The starting design is an antibody Fv set against a chemoreceptor zinc-binding domain-containing protein from Cytophagales.

Target sequence: MNSQELKQDFESARIRHVHFKSRLRSFLFGNGGDEELLRDPELCSLGQWITSQLRGSGPYAHLPEARRFDQEHVRMHREASRLIDLYQAGRADEALTGFGPLQELADEMVGLLQTMEAKLRTEA

Starting design: VH: QVQLQQSGPRLVRPSQTLSLTCAISGDSIDSKFTLWSWIRQSPSRGLEWLGRTNLKNSGNNDYAVSVKSRITVNPDTSRNQFTLQLNSVTPEDTALYYCARVNVLDLAFDIWGQGTLVTVSS VL: QSALTQPASVSGSPGQSITISCTGTSSDPIFLTFVSWYQQHPDKAPKVLLYEAKNRPSGVSSRFSGSKSGNTASLTISGLQAEDQADYHCSSFLTRNQRVFGGGTKLTVL

Modelled complex:
């Protein structure tokens, strides 16, 4: 994979990550959305990228950060499910209060993407 | 590039309705990841958030407590614009009015209209 | 009175660092999680400088940085320049349905 293809692929992952957070925030502010995509890491577009690129014979599966990113992504969906449960129980203010732990996971995941891309550039 | 263009009268008499329009270019009013807002600014109160749309259900709009009984914000998807209506105005409603976009990713007002100074006076 | 308190004015000389505070009365984590900062030059609309306390949008100088501690969010401007002379506003949520601004801070560059 050349440097240009690598950059585009990791930018795709960043965009999928941003879309998940945007969908969750929109849901918690009452704008609706597909709840299953927020709860299930395997239905999420970032989850599909993880499956193809970070697992098994994927091109980045050899990096230790790949497993950490996958684990953090699952934890992020568990946090999202907890917040959605609060919202659906009529406890929207508590759901918004609990957003901090999810934001920390999201920030760590961005850092892992940056690290993986940097390591792969030095392997080329 | 996203731009918000405001229009509406600049002088309104007391007890009448203040009406302003915000036209959107470079983005769609029905985007799932945006909220569309009205804010005003006066020397005595500074910046004051007035309300925002929730696109899929105008009955779910959020309004500042201070104006909730008098305010309506209406999206118009066919014209890609949204309006502010503030009923029963008094001279204390004299202010510089802005429309603004919120991206749910950052929850900040990232794009602002040019501002419209509205004077409420006889 | 605003739920967010800012100093009315601050001043500094070119090249110095200054800090503008934004203090709320609530310890609710959401109250300061989504704090944002705006710069407003005379006769212009506000422009976002920071969101979620410390994040800079693309195109905003790294001289602008943010932090929070306890009930206070802070905007720091390093390497002060003449064009930094403006009004500065903070904003946050009281609830998911209610948004507030601080009273604003006039920065004078001496």
């Amino acid at each position: 994979m050349n440097s240009q293809e690598l950059k585009q692929d990791f930018e795709s992952a960043r965009i999928r990550h941003v879309h998940f957070k945007s969908r969750l925030r929109s849901f918690l502010f009452g704008n609706g959305g597909d709840e299953e995509l927020l709860r299930d890491p395997e239905l999420c577009s970032l989850g599909q990228w993880i499956t193809s690129q970070l697992r098994g014979s994927g091109p980045y599966a050899h990096l230790p950060e790949a497993r950490r990113f996958d684990q953090e992504h699952v934890r992020m969906h568990r946090e999202a499910s907890r917040l959605i449960d609060l919202y659906q129980a009529g406890r929207a203010d508590e759901a918004l209060t609990g957003f901090g732990p999810l934001q920390e996971l999201a920030d760590e995941m961005v850092g892992l993407l940056q690290t993986m891309e940097a390591k792969l550039r030095t392997e080329a | 590039q996203v731009q918000l263009q405001q229009s509406g009268p600049r002088l309104v008499r007391p007890s009448q309705t203040l009406s302003l329009t915000c036209a959107i270019s470079g983005d769609s009013i029905d985007s799932k990841f945006t909220l569309w807002s009205w804010i005003r600014q006066s020397p005595s109160r500074g910046l004051e958030w007035l309300g925002r749309t929730n696109l899929k259900n105008s009955g779910n709009n959020d309004y500042a407590v201070s104006v909730k009984s008098r305010i309506t914000v209406n999206p118009d998807t066919s014209r890609n614009q949204f309006t502010l209506q503030l009923n029963s105005v008094t001279p204390e409603d004299t202010a510089l009015y802005y429309c603004a976009r919120v991206n749910v990713l950052d929850l900040a007002f990232d794009i602002w209209g040019q501002g419209t100074l509205v004077t409420v006076s006889s | 009175q605003s739920a967010l308190t800012q100093p009315a004015s601050v001043s500094g000389s070119p090249g110095q660092s200054i800090t503008i505070s934004c203090t709320g009365t609530s310890s609710d984590p959401i109250f300061l999680t989504f704090v944002s900062w705006y710069q407003q030059h005379p006769d212009k609309a506000p422009k976002v400088l920071l969101y979620e306390a410390k994040n800079r949008p693309s195109g905003v100088s790294s001289r602008f940085s943010g932090s929070k501690s306890g009930n206070t969010a802070s905007l720091t401007i390093s390497g002060l320049q003449a064009e930094d002379q403006a009004d500065y506003h903070c904003s946050s949520f009281l609830t998911r349905n209610q948004r507030v601004f601080g009273g604003g801070t006039k920065l004078t560059v001496l």

Binder residues carry H: (heavy chain) or L: (light chain), target residues have no prefix, and numbering is sequential along each chain. H:F33 rests on S22 and R23, while H:V104 and H:L105 hydrogen-bond through their backbones to R25, which also forms a salt bridge with L:E52. H:L107, L:F93 and L:R96 gather around F29, and L:I30 lies against L96 and T97.

Nothing here is measured in a lab: every structure and outcome is a computed prediction.

Q: H:L107, in the third heavy loop, lies against R25 and F29. Does H:L107K bring stronger predicted binding than the start?

A: No, predicted binding weakens, and the variant cannot be placed reliably. Lysine probably suits the F29 ring less well than leucine and brings a like charge near R25.

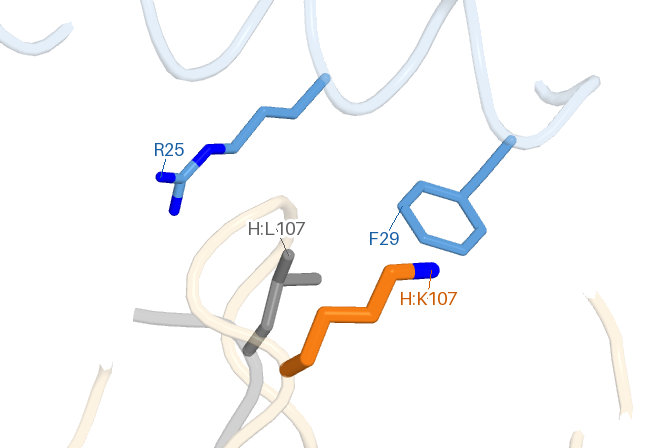
H:L107K is overlaid on the earlier pose beside R25 and F29, with the old side chain gray, the new one orange and target residues blue. Throughout, dashed lines are the polar contacts of just the one model drawn; some don't hold up in repeat predictions, and the text doesn't count them.

Q: L:P29 grazes T97, while L:R96 hydrogen-bonds to the F29 backbone and contacts F29, A92 and L96. With L:P29S and L:R96P, should we expect improvement?

A: No, expect a decline. No dependable pose emerges. Proline lacks arginine's reach and hydrogen-bond donors, a plausible cause, though either swap could contribute.

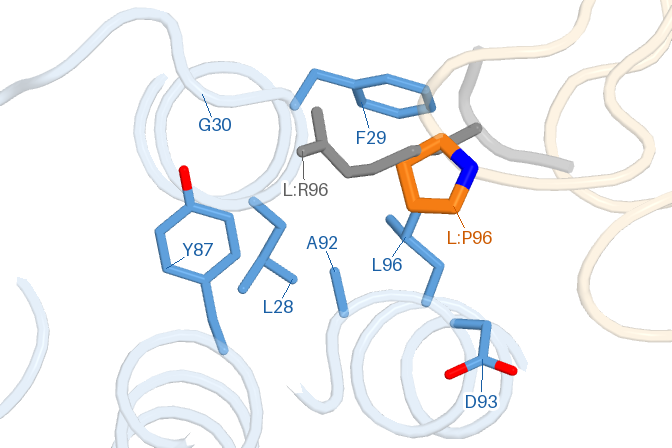
L:R96P is shown with F29, A92 and L96.

Q: H:K32, in the first heavy loop, only brushes S26. Is predicted binding enhanced by H:K32H?

A: Yes, it is enhanced in the prediction, and this becomes the working design. Histidine settles against R23. A flat, mostly neutral ring is probably a better neighbour for arginine than a positively charged lysine.

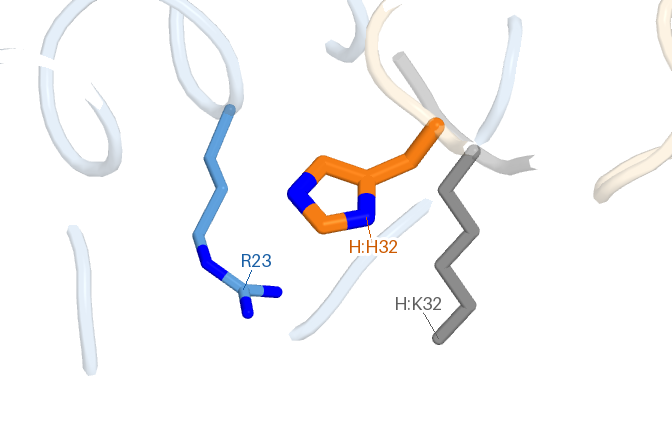
H:K32H is shown with R23.

Q: H:K56 skims N31, and H:L105 contacts K21 and S22 while its backbone bonds to R25. Do H:K56R and H:L105E make the modelled association less stable?

A: No, it is predicted to become more stable, and both swaps are kept. H:R56 makes a backbone-to-backbone hydrogen bond with N31 and rests on G32. H:E105 gives up the K21 and R25 contacts but hydrogen-bonds to both the side chain and backbone of S22. Glutamate seems to suit this polar spot, although the gain could come from either swap.

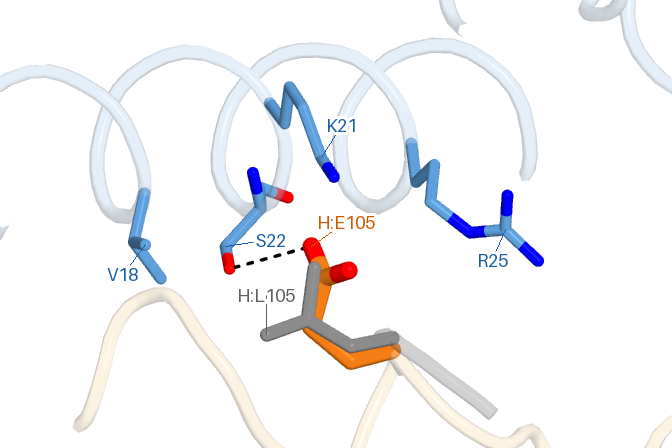
H:L105E is shown with K21, S22 and R25.

Q: H:L35 touches N31, H:L107 now leans on F29 alone, and L:T95 scarcely reaches D93. Do H:L35F, H:L107I and L:T95S make a better predicted binder?

A: Yes, by prediction they do, and all three join the working design. H:F35 reaches F29 as well as N31, H:I107 contacts R25 and F29, and L:S95 stays at the fringe of D93. Fuller nonpolar packing around F29 is a likely reason, but no swap is tested separately.

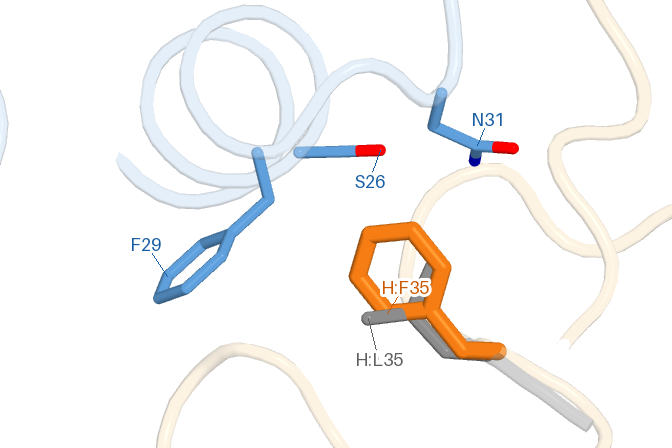
H:L35F is shown with S26, F29 and N31.

Q: H:E105 hydrogen-bonds to S22, and L:F93 sits against F29. Do H:E105D and L:F93Y bring stronger predicted binding than the working design?

A: No, predicted binding weakens sharply, leaving the pose uncertain. The shorter aspartate may miss S22, or tyrosine's hydroxyl may lack room near F29. Chemically similar residues need not fit the same space.

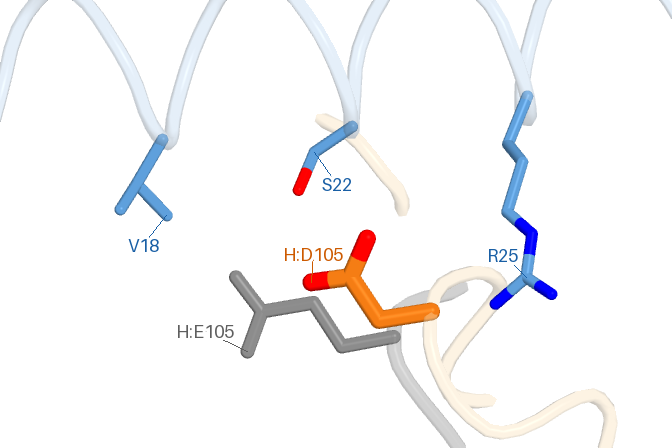
H:E105D is overlaid on the earlier pose beside V18, S22 and R25.

Q: L:R96 retains its contacts with F29, A92 and L96, and its backbone now bonds to D93. If we introduce L:R96V, should we expect improvement?

A: No, expect a steep decline, with no trustworthy placement. Valine's short side chain cannot hydrogen-bond to the F29 backbone and probably covers less of the patch, a reading that also fits the earlier proline.

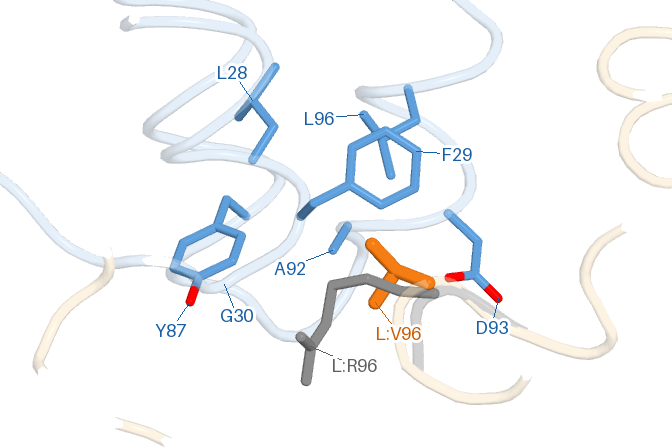
L:R96V is overlaid on the earlier pose beside F29, A92, D93 and L96.

Q: H:N54 lies on G30 and N31, H:V104 touches S22 and S26 with a backbone bond to R25, and L:F34 meets F29 and L96. Is predicted binding enhanced by H:N54Q, H:V104I and L:F34D?

A: No, it is predicted to be greatly diminished, and the new contacts are unclear. Putting a charge against two nonpolar side chains is a natural suspect, though the other swaps add bulk that may not fit.

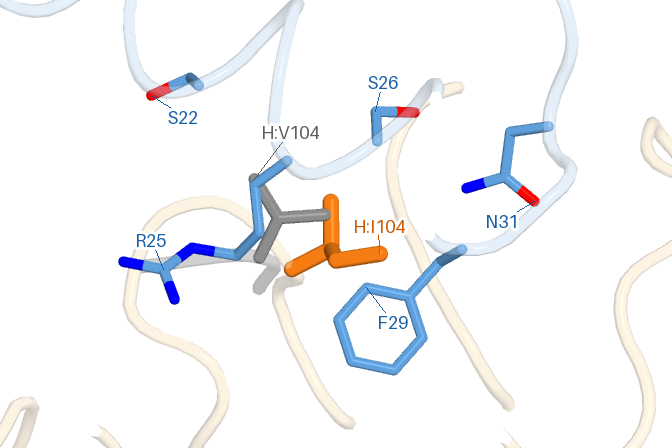
H:V104I is shown with S22, R25 and S26.

Q: H:N57, in the second heavy loop, hydrogen-bonds to the G30 backbone and pairs backbone to backbone with N31. Does H:N57M make the modelled association less stable?

A: Yes, it is predicted to be far less stable, without a settled pose. Methionine lacks asparagine's amide, so the bond to G30 is presumably lost.

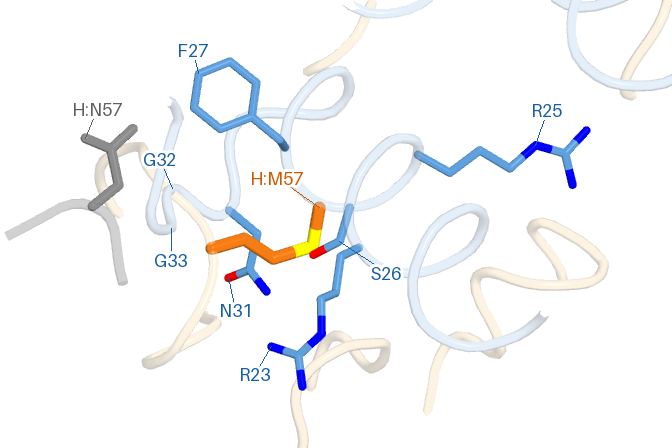
H:N57M is overlaid on the earlier pose beside S26, N31 and G32.

Q: H:N57 bonds to G30 and N31, H:I107 contacts R25 and F29, and L:F93 also touches F29. Do H:N57H, H:I107R and L:F93R make a better predicted binder?

A: No, a much worse one is predicted, with no reliable geometry. Two positive charges around F29 probably spoil its nonpolar surroundings, echoing H:L107K, and histidine may not reproduce asparagine's bonding.

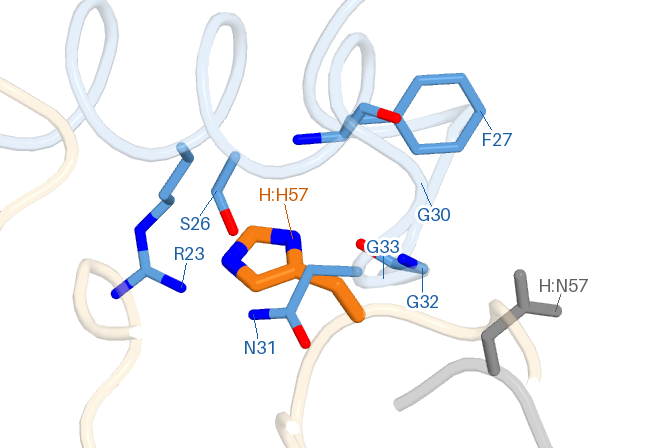
H:N57H is overlaid on the earlier pose beside G30, N31 and G32.

Q: H:V104 sits by S22, R25 and S26, while L:I30 rests on D93, L96 and T97. Do H:V104I and L:I30L bring stronger predicted binding?

A: No, predicted binding falls steeply, and there are no dependable contacts to explain it. Both swaps preserve nonpolar character, so shape may matter. H:V104I appears in two declines, but never alone.

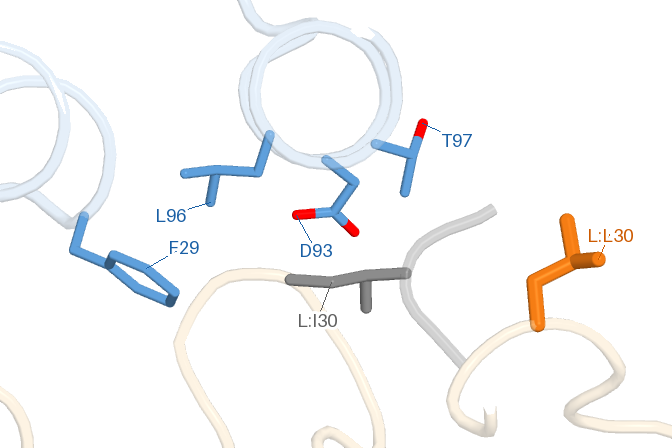
L:I30L is overlaid on the earlier pose beside D93, L96 and T97.

Q: H:H32 lies against R23 and hydrogen-bonds to it, with a backbone bond to S26, while H:N54 touches G30 and N31. With H:H32K and H:N54Y, should we expect improvement?

A: No, expect a large decline, with the binder's position unresolved. Restoring lysine probably undoes the gain at R23, and a bulky tyrosine may also crowd the target loop.

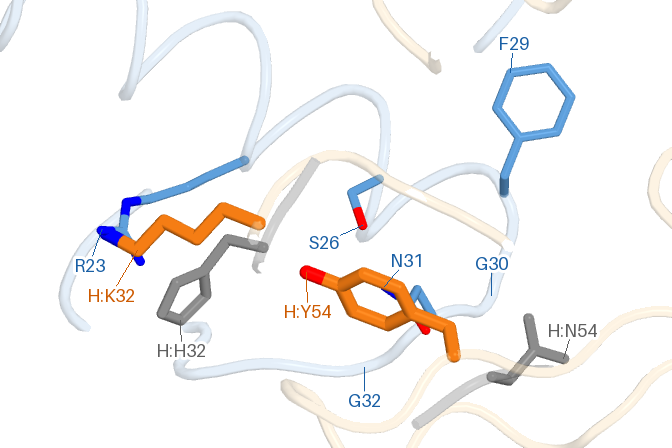
H:H32K and H:N54Y are overlaid on the earlier pose beside R23, S26, G30 and N31.

Q: H:F33 now rests against H19 and S22. Is predicted binding enhanced by H:F33Y?

A: No, computed binding is greatly diminished, and no convincing pose appears. This step adds only a hydroxyl, which may lack space or a bonding partner, though the contacts do not settle the cause.

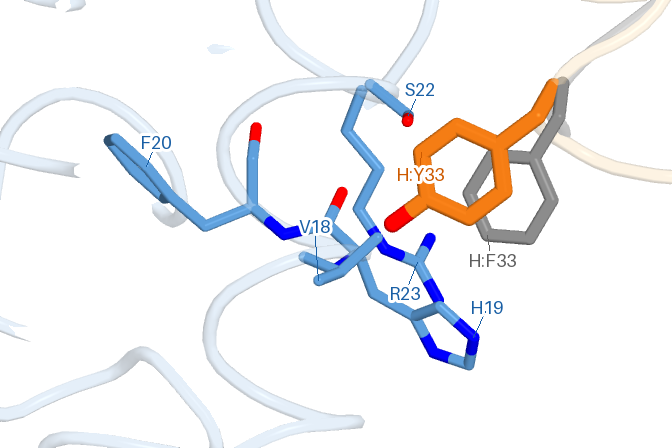
H:F33Y is overlaid on the earlier pose beside H19, S22 and R23.

Q: L:D28 touches the similarly charged D93, and L:E52 now only grazes R25. Do L:D28R and L:E52R make the modelled association less stable?

A: Yes, predicted stability drops markedly, and the binder takes a different pose. L:R28 has no consistent target contact, while L:R52 sits near another positive residue, R75. The salt bridge one might expect with D93 does not appear, and repulsion between L:R52 and R25 may disfavor the earlier pose.

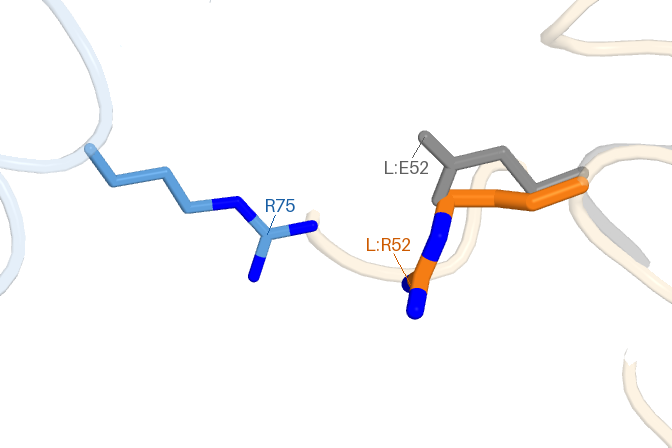
L:E52R is shown with R75, with the earlier binder overlaid on the variant's pose.

Q: H:F35 contacts F29 and N31, H:N57 bonds to G30 and N31, and L:R96 spans F29, A92, D93 and L96. Do H:F35H, H:N57R and L:R96L make a better predicted binder?

A: No, a far worse one is predicted, and its placement is unclear. This step removes two hydrogen-bonding side chains whose individual replacement is already costly, and the more polar histidine may also cover F29 less well.

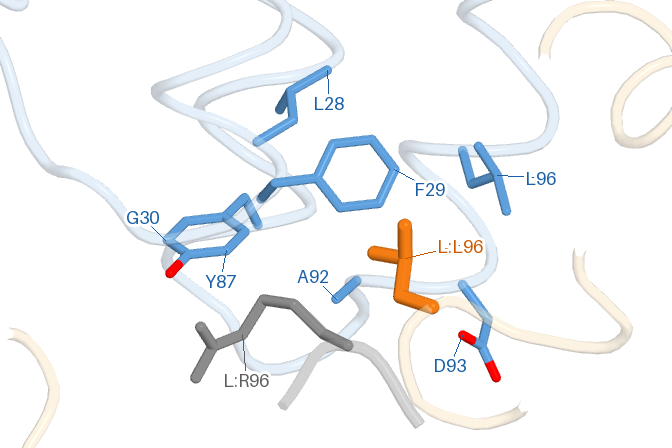
L:R96L is shown with F29, A92, D93 and L96.

The best design overall is the working design from the fifth step, carrying H:K32H, H:L35F, H:K56R, H:L105E, H:L107I and L:T95S. It is predicted to be far better than the start, with moderate confidence in the modelled interface.

Final design: VH: QVQLQQSGPRLVRPSQTLSLTCAISGDSIDSHFTFWSWIRQSPSRGLEWLGRTNLRNSGNNDYAVSVKSRITVNPDTSRNQFTLQLNSVTPEDTALYYCARVNVEDIAFDIWGQGTLVTVSS VL: QSALTQPASVSGSPGQSITISCTGTSSDPIFLTFVSWYQQHPDKAPKVLLYEAKNRPSGVSSRFSGSKSGNTASLTISGLQAEDQADYHCSSFLSRNQRVFGGGTKLTVL

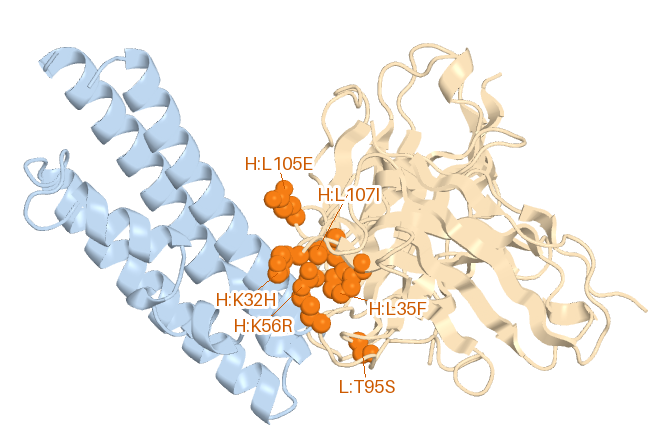
The whole final complex shows the target in pale blue and the binder in pale orange, with side chains that differ from the start as orange spheres.

Against this target, the predictions favor nonpolar cover for F29, supplied by the rings of H:F35, L:F34 and L:F93 and by aliphatic H:I107. Along the same target helix, they favor histidine at H:32 beside R23, phenylalanine at H:33 beside H19 and S22, and, less certainly, glutamate at H:105 bonding to S22. The backbone from F29 to N31 appears to want hydrogen-bond partners, notably the long arginine L:R96 and the amide of H:N57, with the backbone of H:R56 alongside.

The predictions argue against replacing L:R96 or H:N57, putting charges into the nonpolar cover of F29, or adding a hydroxyl to H:F33. On the weaker evidence of combined swaps, they also favor keeping H:N54 and H:V104 compact, preserving the shape of L:I30, and avoiding the joint charge reversal of L:D28 and L:E52.